Q: A tyrosine near the end of a target helix offers this nanobody both its ring and its backbone. The target is a threonyl/alanyl tRNA synthetase SAD domain-containing protein from Odoribacteraceae.

Its sequence is: MEQEIQLNAHNKQEYPPMHTAEHLLNSQMVKYFHCERSFSAHIEKKKSKCDYHFKTAPAAEDIAMVEQAVNDIIQQNINVEEIFYPIEQVPASINLTRLPEPGIKTIRVIRIGDYDQCACIGQHVTNTAEIGTFRVISFDFNDGVLRIRFKLQTEEQKNKRE

The starting nanobody, our binder, is: EVQLVESGGGVVQPGGSLRLSCAASGFTFSNKVMYWYRQAAGIERELIASISLVGNPKYVDSVKGRFTISRDNSENTMYLQMNSLRAEDTGLYYCAADRGWGVPTPENLYWGQGTLVTVSS

Predicted complex (target, then binder):
């Protein structure tokens, strides 16, 4: 029986494609900027936002590159894996500092190919093909915080904009 | 063809300094995370520093404060400034670059041939 981690579960139960997109966004932000994963997120079906600690504002072309990298990963049609580790066997790279309760012995890890793995209790798609197209709506930087707002588009939604 | 060519290694006394360079070709340098690894005799290669696309460095504790990684995207070159060198810093120093979008494991990296650093009293 899996033990649940209650971190942000309430905020993420509503839409698995967006929750999985958030993981991919975090993975590419960490890779390209050497920042931490988002410290605050509001994940909703239509629009979502993630907040990151940054020292200086990023260039718009760097954010566009991250958007493209997320979409390139999505297009690889990667199976999203659920792995349960005994806590003593969790890879060192996985951040466990947000565990809500002491005494948790089994950690649920969501892995997306070689691109991301993290402890997570929310729902995810089973394959990245289910996410659709990832789009950054806007970003702003204020007092050390970068906020990225994003949405997902289906092929049907893309066609309606013509 | 991807090429990473290290230079700047040599023999130096404890407390001395060296600056390593890594000249890169065959890929878009400006969109790759770059890494320095070192390998002492009889030990596996270890990551010691990395640098993001925007120049944000990371270091292992053993070199923090003594080594400085930097990059010059206009010259397709990464650097490692090594100060306050110690005997335990002796080893073969490798430049590495992201190969793709995956986790930076040895299999997911491009590698240089290495440059030897010897710190001897």
């Amino acid at each position: 029986m899996e033990q649940e981690i209650q971190l942000n579960a309430h905020n993420k139960q509503e839409y698995p494609p967006m929750h999985t997109a958030e993981h991919l966004l975090n993975s590419q932000m960490v890779k390209y900027f050497h920042c931490e994963r988002s410290f605050s997120a509001h994940i909703e079906k239509k629009k979502s936002k993630c907040d990151y600690h940054f020292k200086t504002a990023p260039a718009a072309e760097d954010i566009a590159m991250v958007e493209q990298a997320v979409n390139d990963i999505i297009q690889q049609n990667i199976n999203v894996e659920e792995i349960f580790y005994p806590i003593e066997q969790v890879p060192a790279s996985i951040n466990l500092t947000r565990l809500p309760e002491p005494g948790i012995k089994t950690i649920r890890v969501i892995r997306i190919g070689d691109y991301d793995q993290c402890a997570c209790i929310g729902q995810h798609v089973t394959n990245t093909a289910e996410i659709g197209t990832f789009r950054v709506i806007s970003f702003d930087f204020n007092d050390g915080v970068l906020r990225i707002r994003f949405k997902l588009q289906t092929e049907e939604q893309k066609n309606k904009r013509e | 063809e991807v090429q990473l060519v290290e230079s700047g290694g040599g023999v130096v006394q404890p407390g001395g300094s060296l600056r390593l360079s890594c000249a890169a070709s065959g890929f878009t340098f400006s969109n790759k995370v770059m890494y320095w690894y070192r390998q002492a005799a009889g030990i596996e290669r270890e990551l010691i520093a990395s640098i993001s696309l925007v120049g944000n460095p990371k270091y292992v504790d053993s070199v923090k404060g003594r080594f400085t990684i930097s990059r010059d995207n206009s010259e397709n070159t990464m650097y490692l400034q090594m100060n306050s060198l110690r005997a335990e810093d002796t080893g073969l120093y490798y430049c590495a670059a992201d190969r793709g979008w995956g986790v930076p494991t040895p299999e997911n990296l491009y590698w240089g041939q290495g440059t030897l650093v010897t710190v001897s009293s």

How do they meet?

A: Numbering each chain sequentially, that tyrosine is target Tyr32. The binder's CDR2 loop lies against it and neighbouring Phe33 and His34, while CDR1 and CDR3 reach nearby helices. The structures and the direction of each binding change come from computation, with no measurement to confirm them.

Q: What does Val103→Leu in CDR3 do?

A: The modelled interaction gets stronger, making this design the running best. Both side chains rest against target Asp114, and the longer leucine may fit more comfortably. Binder Ser52 also gains a hydrogen bond to the backbone of target Phe33.

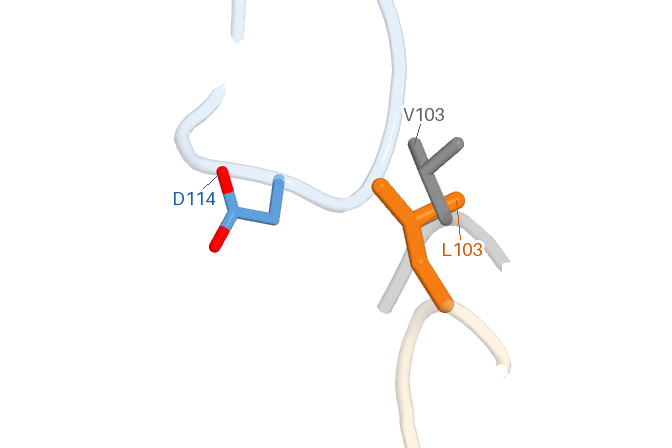
Val103→Leu beside target Asp114, with the old side chain gray, the new one orange and target residues blue. In every panel, a dashed line is a polar contact in that particular model; only those that persist from model to model count as bonds in the text.

Q: And Ser52→Thr with Leu53→Ala, in CDR2?

A: The modelled interaction becomes much weaker, and no reliable pose emerges. Ser52 lies against target Phe33 and His34, while Leu53 covers target Tyr32, Asp62 and Met65. Crowding from threonine or lost packing from alanine could each be responsible.

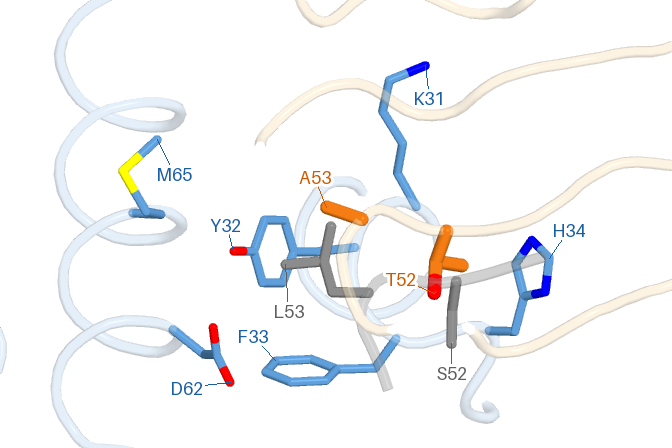
Ser52→Thr and Leu53→Ala near target Tyr32, Phe33, His34, Asp62 and Met65.

Q: What about Ser52→Gly with Val54→Leu, in the same loop?

A: This pair makes the modelled interaction much stronger and joins the running best. Glycine gives up serine's hydrogen bond and only grazes the target. Leu54 keeps valine's contact with target Phe33 and extends to target Phe54 and Pro58, while binder Ser50 gains a hydrogen bond to target His34. Glycine may let the loop settle as leucine fills a hydrophobic patch, but their contributions cannot be separated.

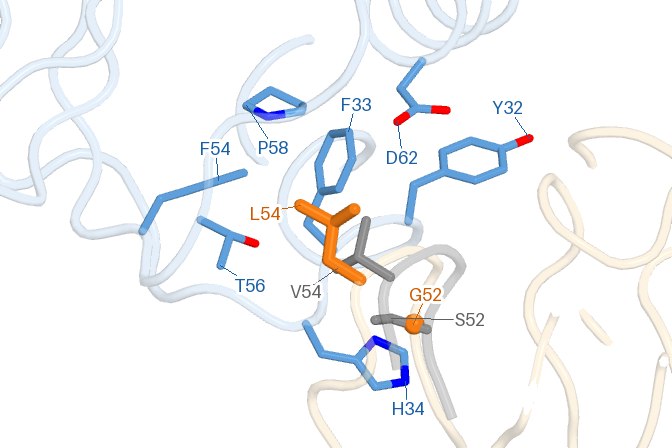
Ser52→Gly and Val54→Leu near target Tyr32, Phe33, His34, Phe54 and Pro58.

Q: How does Asn31→Arg in CDR1 fare?

A: The modelled interaction is essentially unchanged, so asparagine stays. Arginine keeps the contact with target Met65 and reaches target Glu61, but forms no salt bridge.

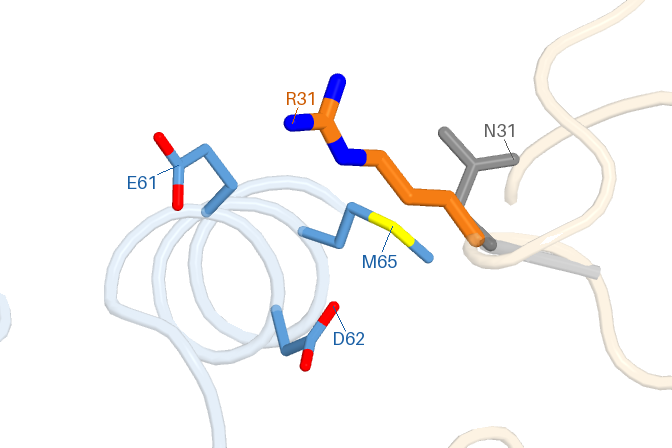
Asn31→Arg with target Glu61, Asp62 and Met65.

Q: And Ser50→Thr with Leu53→Lys, in CDR2?

A: That gives a far weaker modelled interaction, with no dependable placement. Ser50 hydrogen-bonds to target His34, and Leu53 sits against target Tyr32, Phe33 and Asp62. Threonine may crowd the histidine, and a charge may suit the aromatic patch poorly.

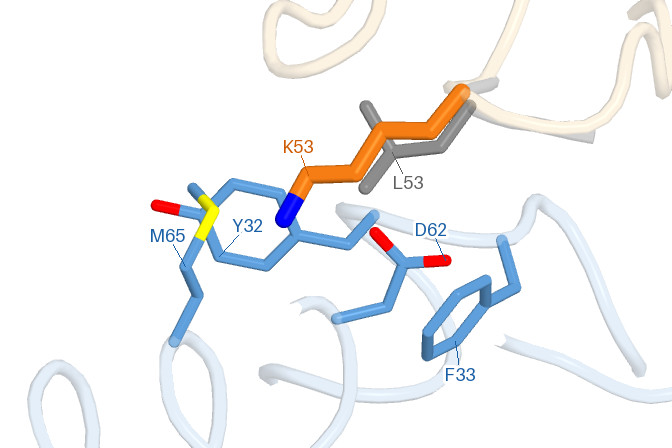
Leu53→Lys laid onto the earlier pose, with target Tyr32, Phe33, Asp62 and Met65.

Q: What happens with Leu103→His in CDR3?

A: The modelled interaction weakens. Histidine lies against target Ser93 instead of Asp114, and the binder shifts. Leu53's backbone hydrogen bond moves from target Tyr32 to target Lys31, and binder Leu54 takes over the bond to Tyr32, so a CDR3 mutation alters how CDR2 sits.

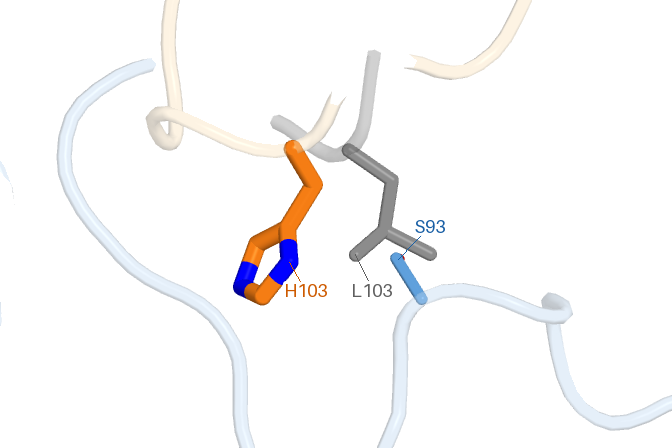
Leu103→His with target Ser93, the old binder laid onto the new pose.

Q: And Leu103→Gln?

A: Again the modelled interaction gets weaker. Glutamine leaves target Asp114 and only brushes target Ser93, with the same slip in CDR2. This suggests that leucine's nonpolar side chain helps hold the original pose.

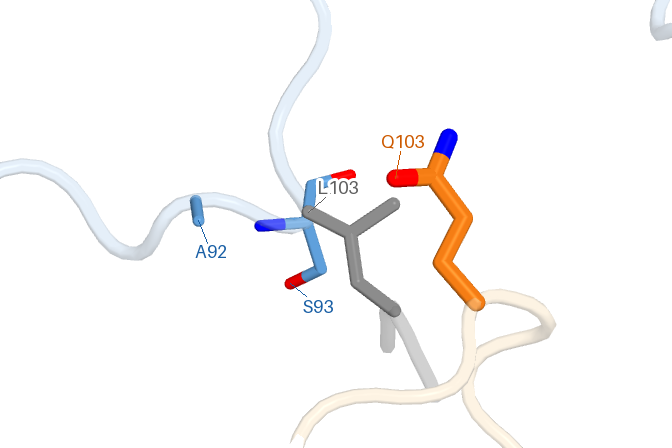
Leu103→Gln with target Ala92 and Ser93, the old binder laid onto the new pose.

Q: What does Leu53→Pro do in CDR2?

A: It weakens the modelled interaction greatly. Proline still touches target Tyr32 but loses the backbone hydrogen bond to it, along with leucine's packing on target Phe33 and Asp62. Binder Leu54 also leaves target Phe54 and Pro58. Proline's rigid ring and missing amide hydrogen probably disrupt the loop's fit.

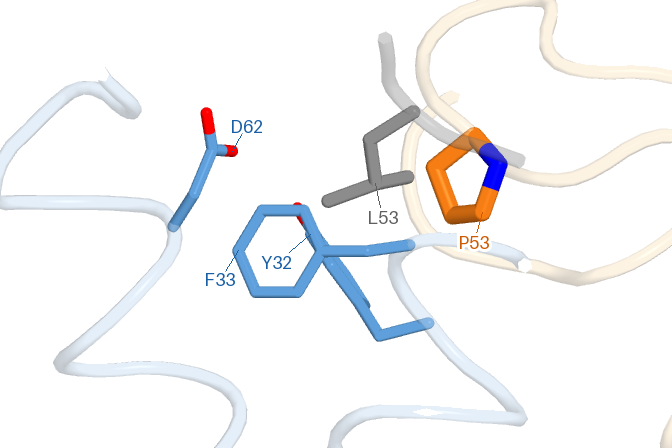
Leu53→Pro with target Tyr32, Phe33 and Asp62.

Q: How about Asn31→Lys in CDR1 with Gly100→Gln in CDR3?

A: The modelled interaction strengthens, and both enter the running best. Binder Lys31 keeps the contact with target Met65 and adds a salt bridge to target Asp62. Gly100 skims target Lys31 and Tyr32, whereas Gln100 has no lasting contact. The charge pair is a plausible cause, though neither mutation is tested alone.

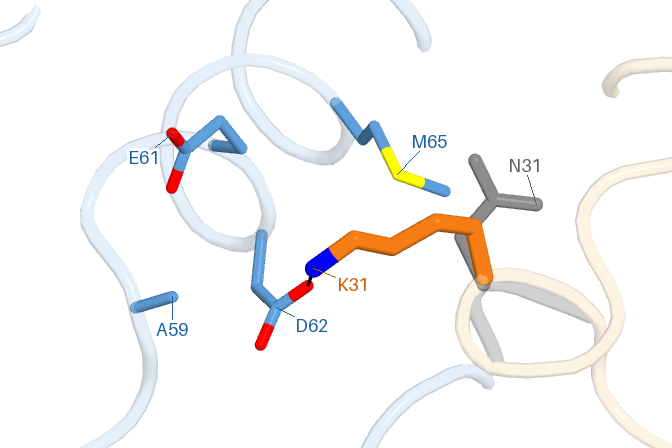
Asn31→Lys with target Ala59, Glu61, Asp62 and Met65.

Q: And Tyr35→Lys in CDR1 with Pro57→Ser in CDR2?

A: Here the modelled interaction gets weaker. Tyrosine's faint contact with target Lys31 disappears, while serine, like proline, only skims target His34. These small differences explain little, though the original residues may support the loops' shape.

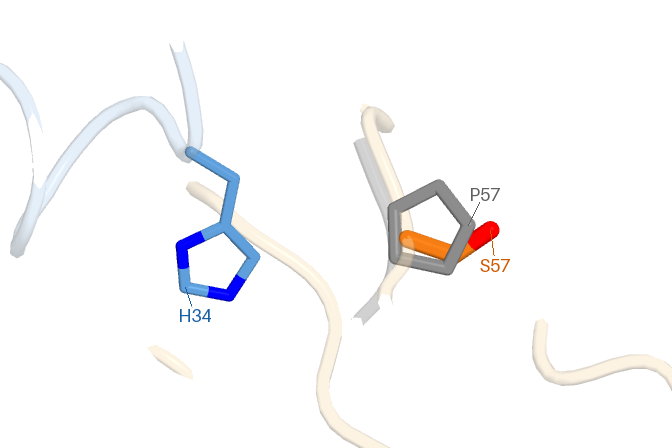
Pro57→Ser beside target His34.

Q: What comes of Gly52→Val in CDR2 with Leu103→Ser in CDR3?

A: A much weaker modelled interaction, without a trustworthy pose. Valine adds bulk beside target Tyr32 and His34, and serine removes a side chain resting on target Asp114 and Tyr115. Either could unsettle the binder.

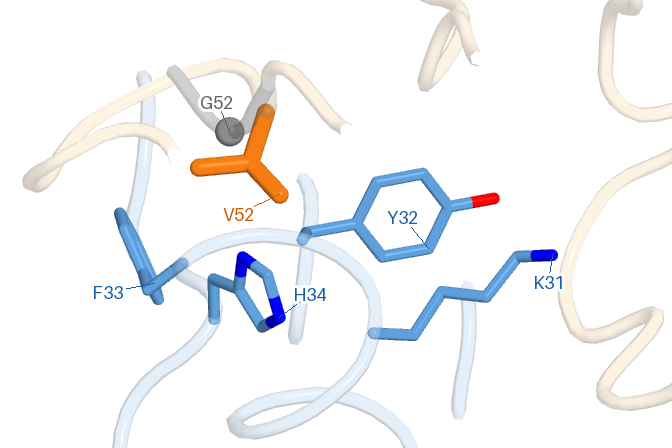
Gly52→Val with target Lys31, Tyr32, Phe33 and His34.

Q: And Gly52→Gln alone?

A: The modelled interaction weakens sharply. The binder adopts a different pose, with glutamine hydrogen-bonding to target Glu82 and Gln123. Presumably it cannot fit where glycine sits, and the new bonds do not compensate.

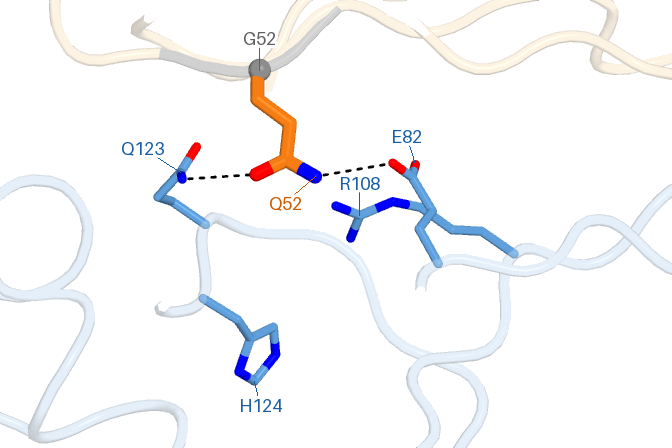
Gly52→Gln with target Glu82, Arg108, Gln123 and His124, the old binder laid onto the new pose.

Q: What about Ser50→Thr by itself, in CDR2?

A: The modelled interaction becomes far weaker. Threonine keeps the hydrogen bond to target His34 and adds packing against it, so the contacts do not explain the loss. Its extra methyl group may strain a tight fit.

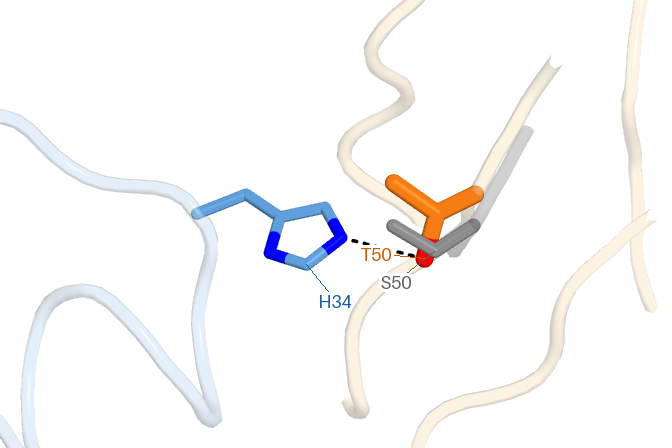
Ser50→Thr beside target His34.

Q: How does Gly52→Leu fare?

A: It leaves the modelled interaction much weaker and the pose uncertain. As with the other substitutions here, the space beside target Tyr32 and His34 seems too small.

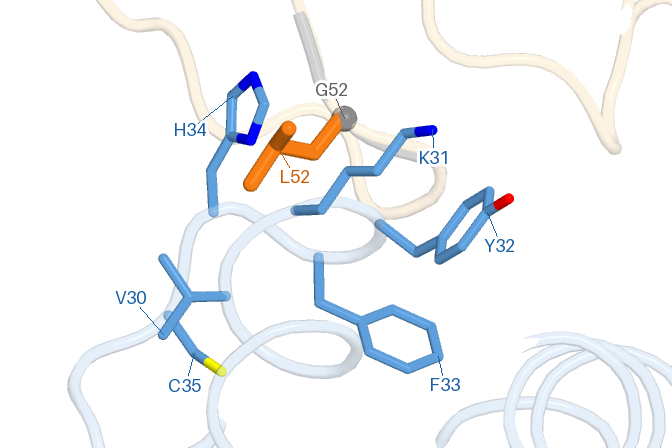
Gly52→Leu laid onto the earlier pose, with target Val30 through Cys35.

Q: And Tyr35→Val in CDR1 with Pro57→Asn in CDR2?

A: The modelled interaction gets far weaker. Valine loses tyrosine's light touch on target Lys31, asparagine remains marginal at target His34, and binder Leu53 loses target Asp62. An indirect effect on loop shape is possible, from either mutation.

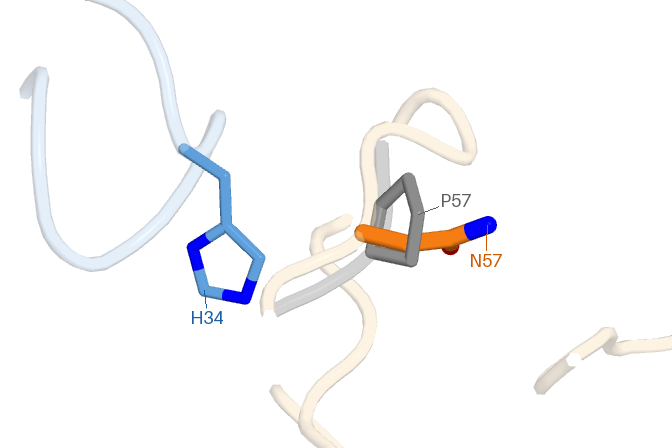
Pro57→Asn beside target His34.

Q: What does Ile51→Leu do in CDR2?

A: It makes the modelled interaction much weaker. Both residues scarcely reach target His34, but binder Asn56 loses its packing there, and binder Trp101 loses target Gln68. Isoleucine's shape may help position the loop from within.

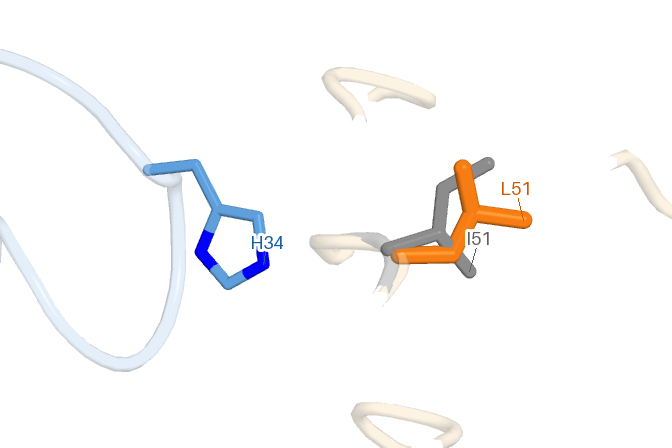
Ile51→Leu beside target His34.

Q: And Trp101→Leu in CDR3?

A: The modelled interaction gets stronger, and this becomes the running best. Leucine keeps tryptophan's contacts with target Tyr32, Met65, Gln68 and Ala69 but gives up target Asp72, hydrogen bond included. A smaller hydrophobic group may sit more easily against these helices. Binder Gly52 gains a backbone hydrogen bond to target His34, but that also appears in several lower-ranked designs.

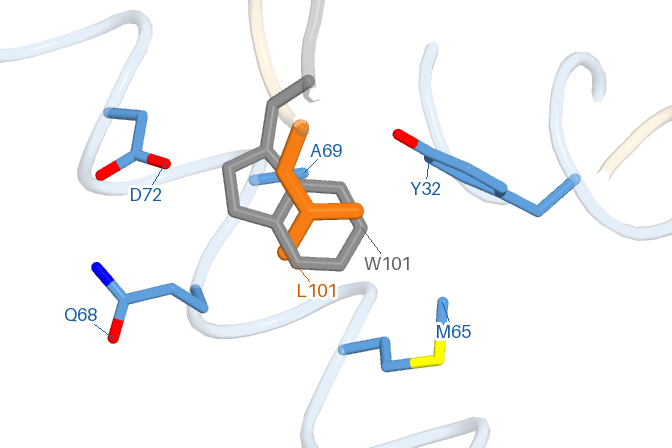
Trp101→Leu with target Tyr32, Met65, Gln68, Ala69 and Asp72.

Q: Which design ranks highest overall?

A: That one, with a modelled interaction far stronger than the start's. It carries Asn31→Lys, Ser52→Gly, Val54→Leu, Gly100→Gln, Trp101→Leu and Val103→Leu.

Its sequence is: EVQLVESGGGVVQPGGSLRLSCAASGFTFSKKVMYWYRQAAGIERELIASIGLLGNPKYVDSVKGRFTISRDNSENTMYLQMNSLRAEDTGLYYCAADRQLGLPTPENLYWGQGTLVTVSS

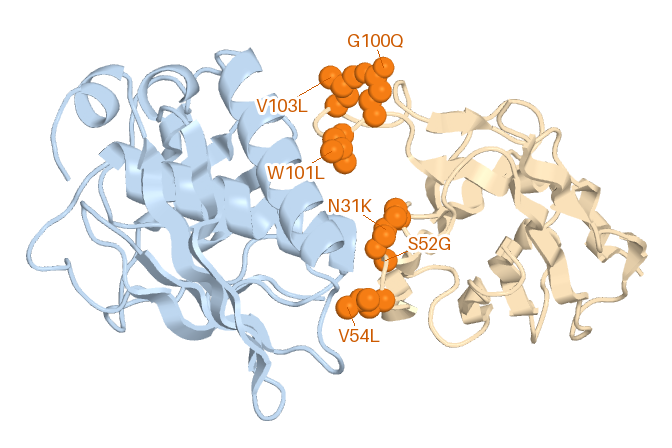
The final complex, with the target pale blue, the binder pale orange and side chains that differ from the start as orange spheres.

Q: So what does this target want from a binder?

A: The predictions favor a CDR2 fitted closely to target Tyr32, Phe33 and His34. On the binder, that means serine at 50 to bond with the histidine, glycine at 52, leucine at 53 with its backbone bonded to the tyrosine, and leucine at 54 reaching target Phe54 and Pro58.

Around that core, they favor leucine at binder positions 101 and 103. The top design also pairs binder Lys31 with target Asp62, and binder Asp98 with target Lys31.

They disfavor bulk at binder position 52, threonine at 50, leucine at 51, proline at 53, polar residues at 103, and replacing Tyr35 and Pro57 together. Even residues that hardly meet the target appear to need a particular shape.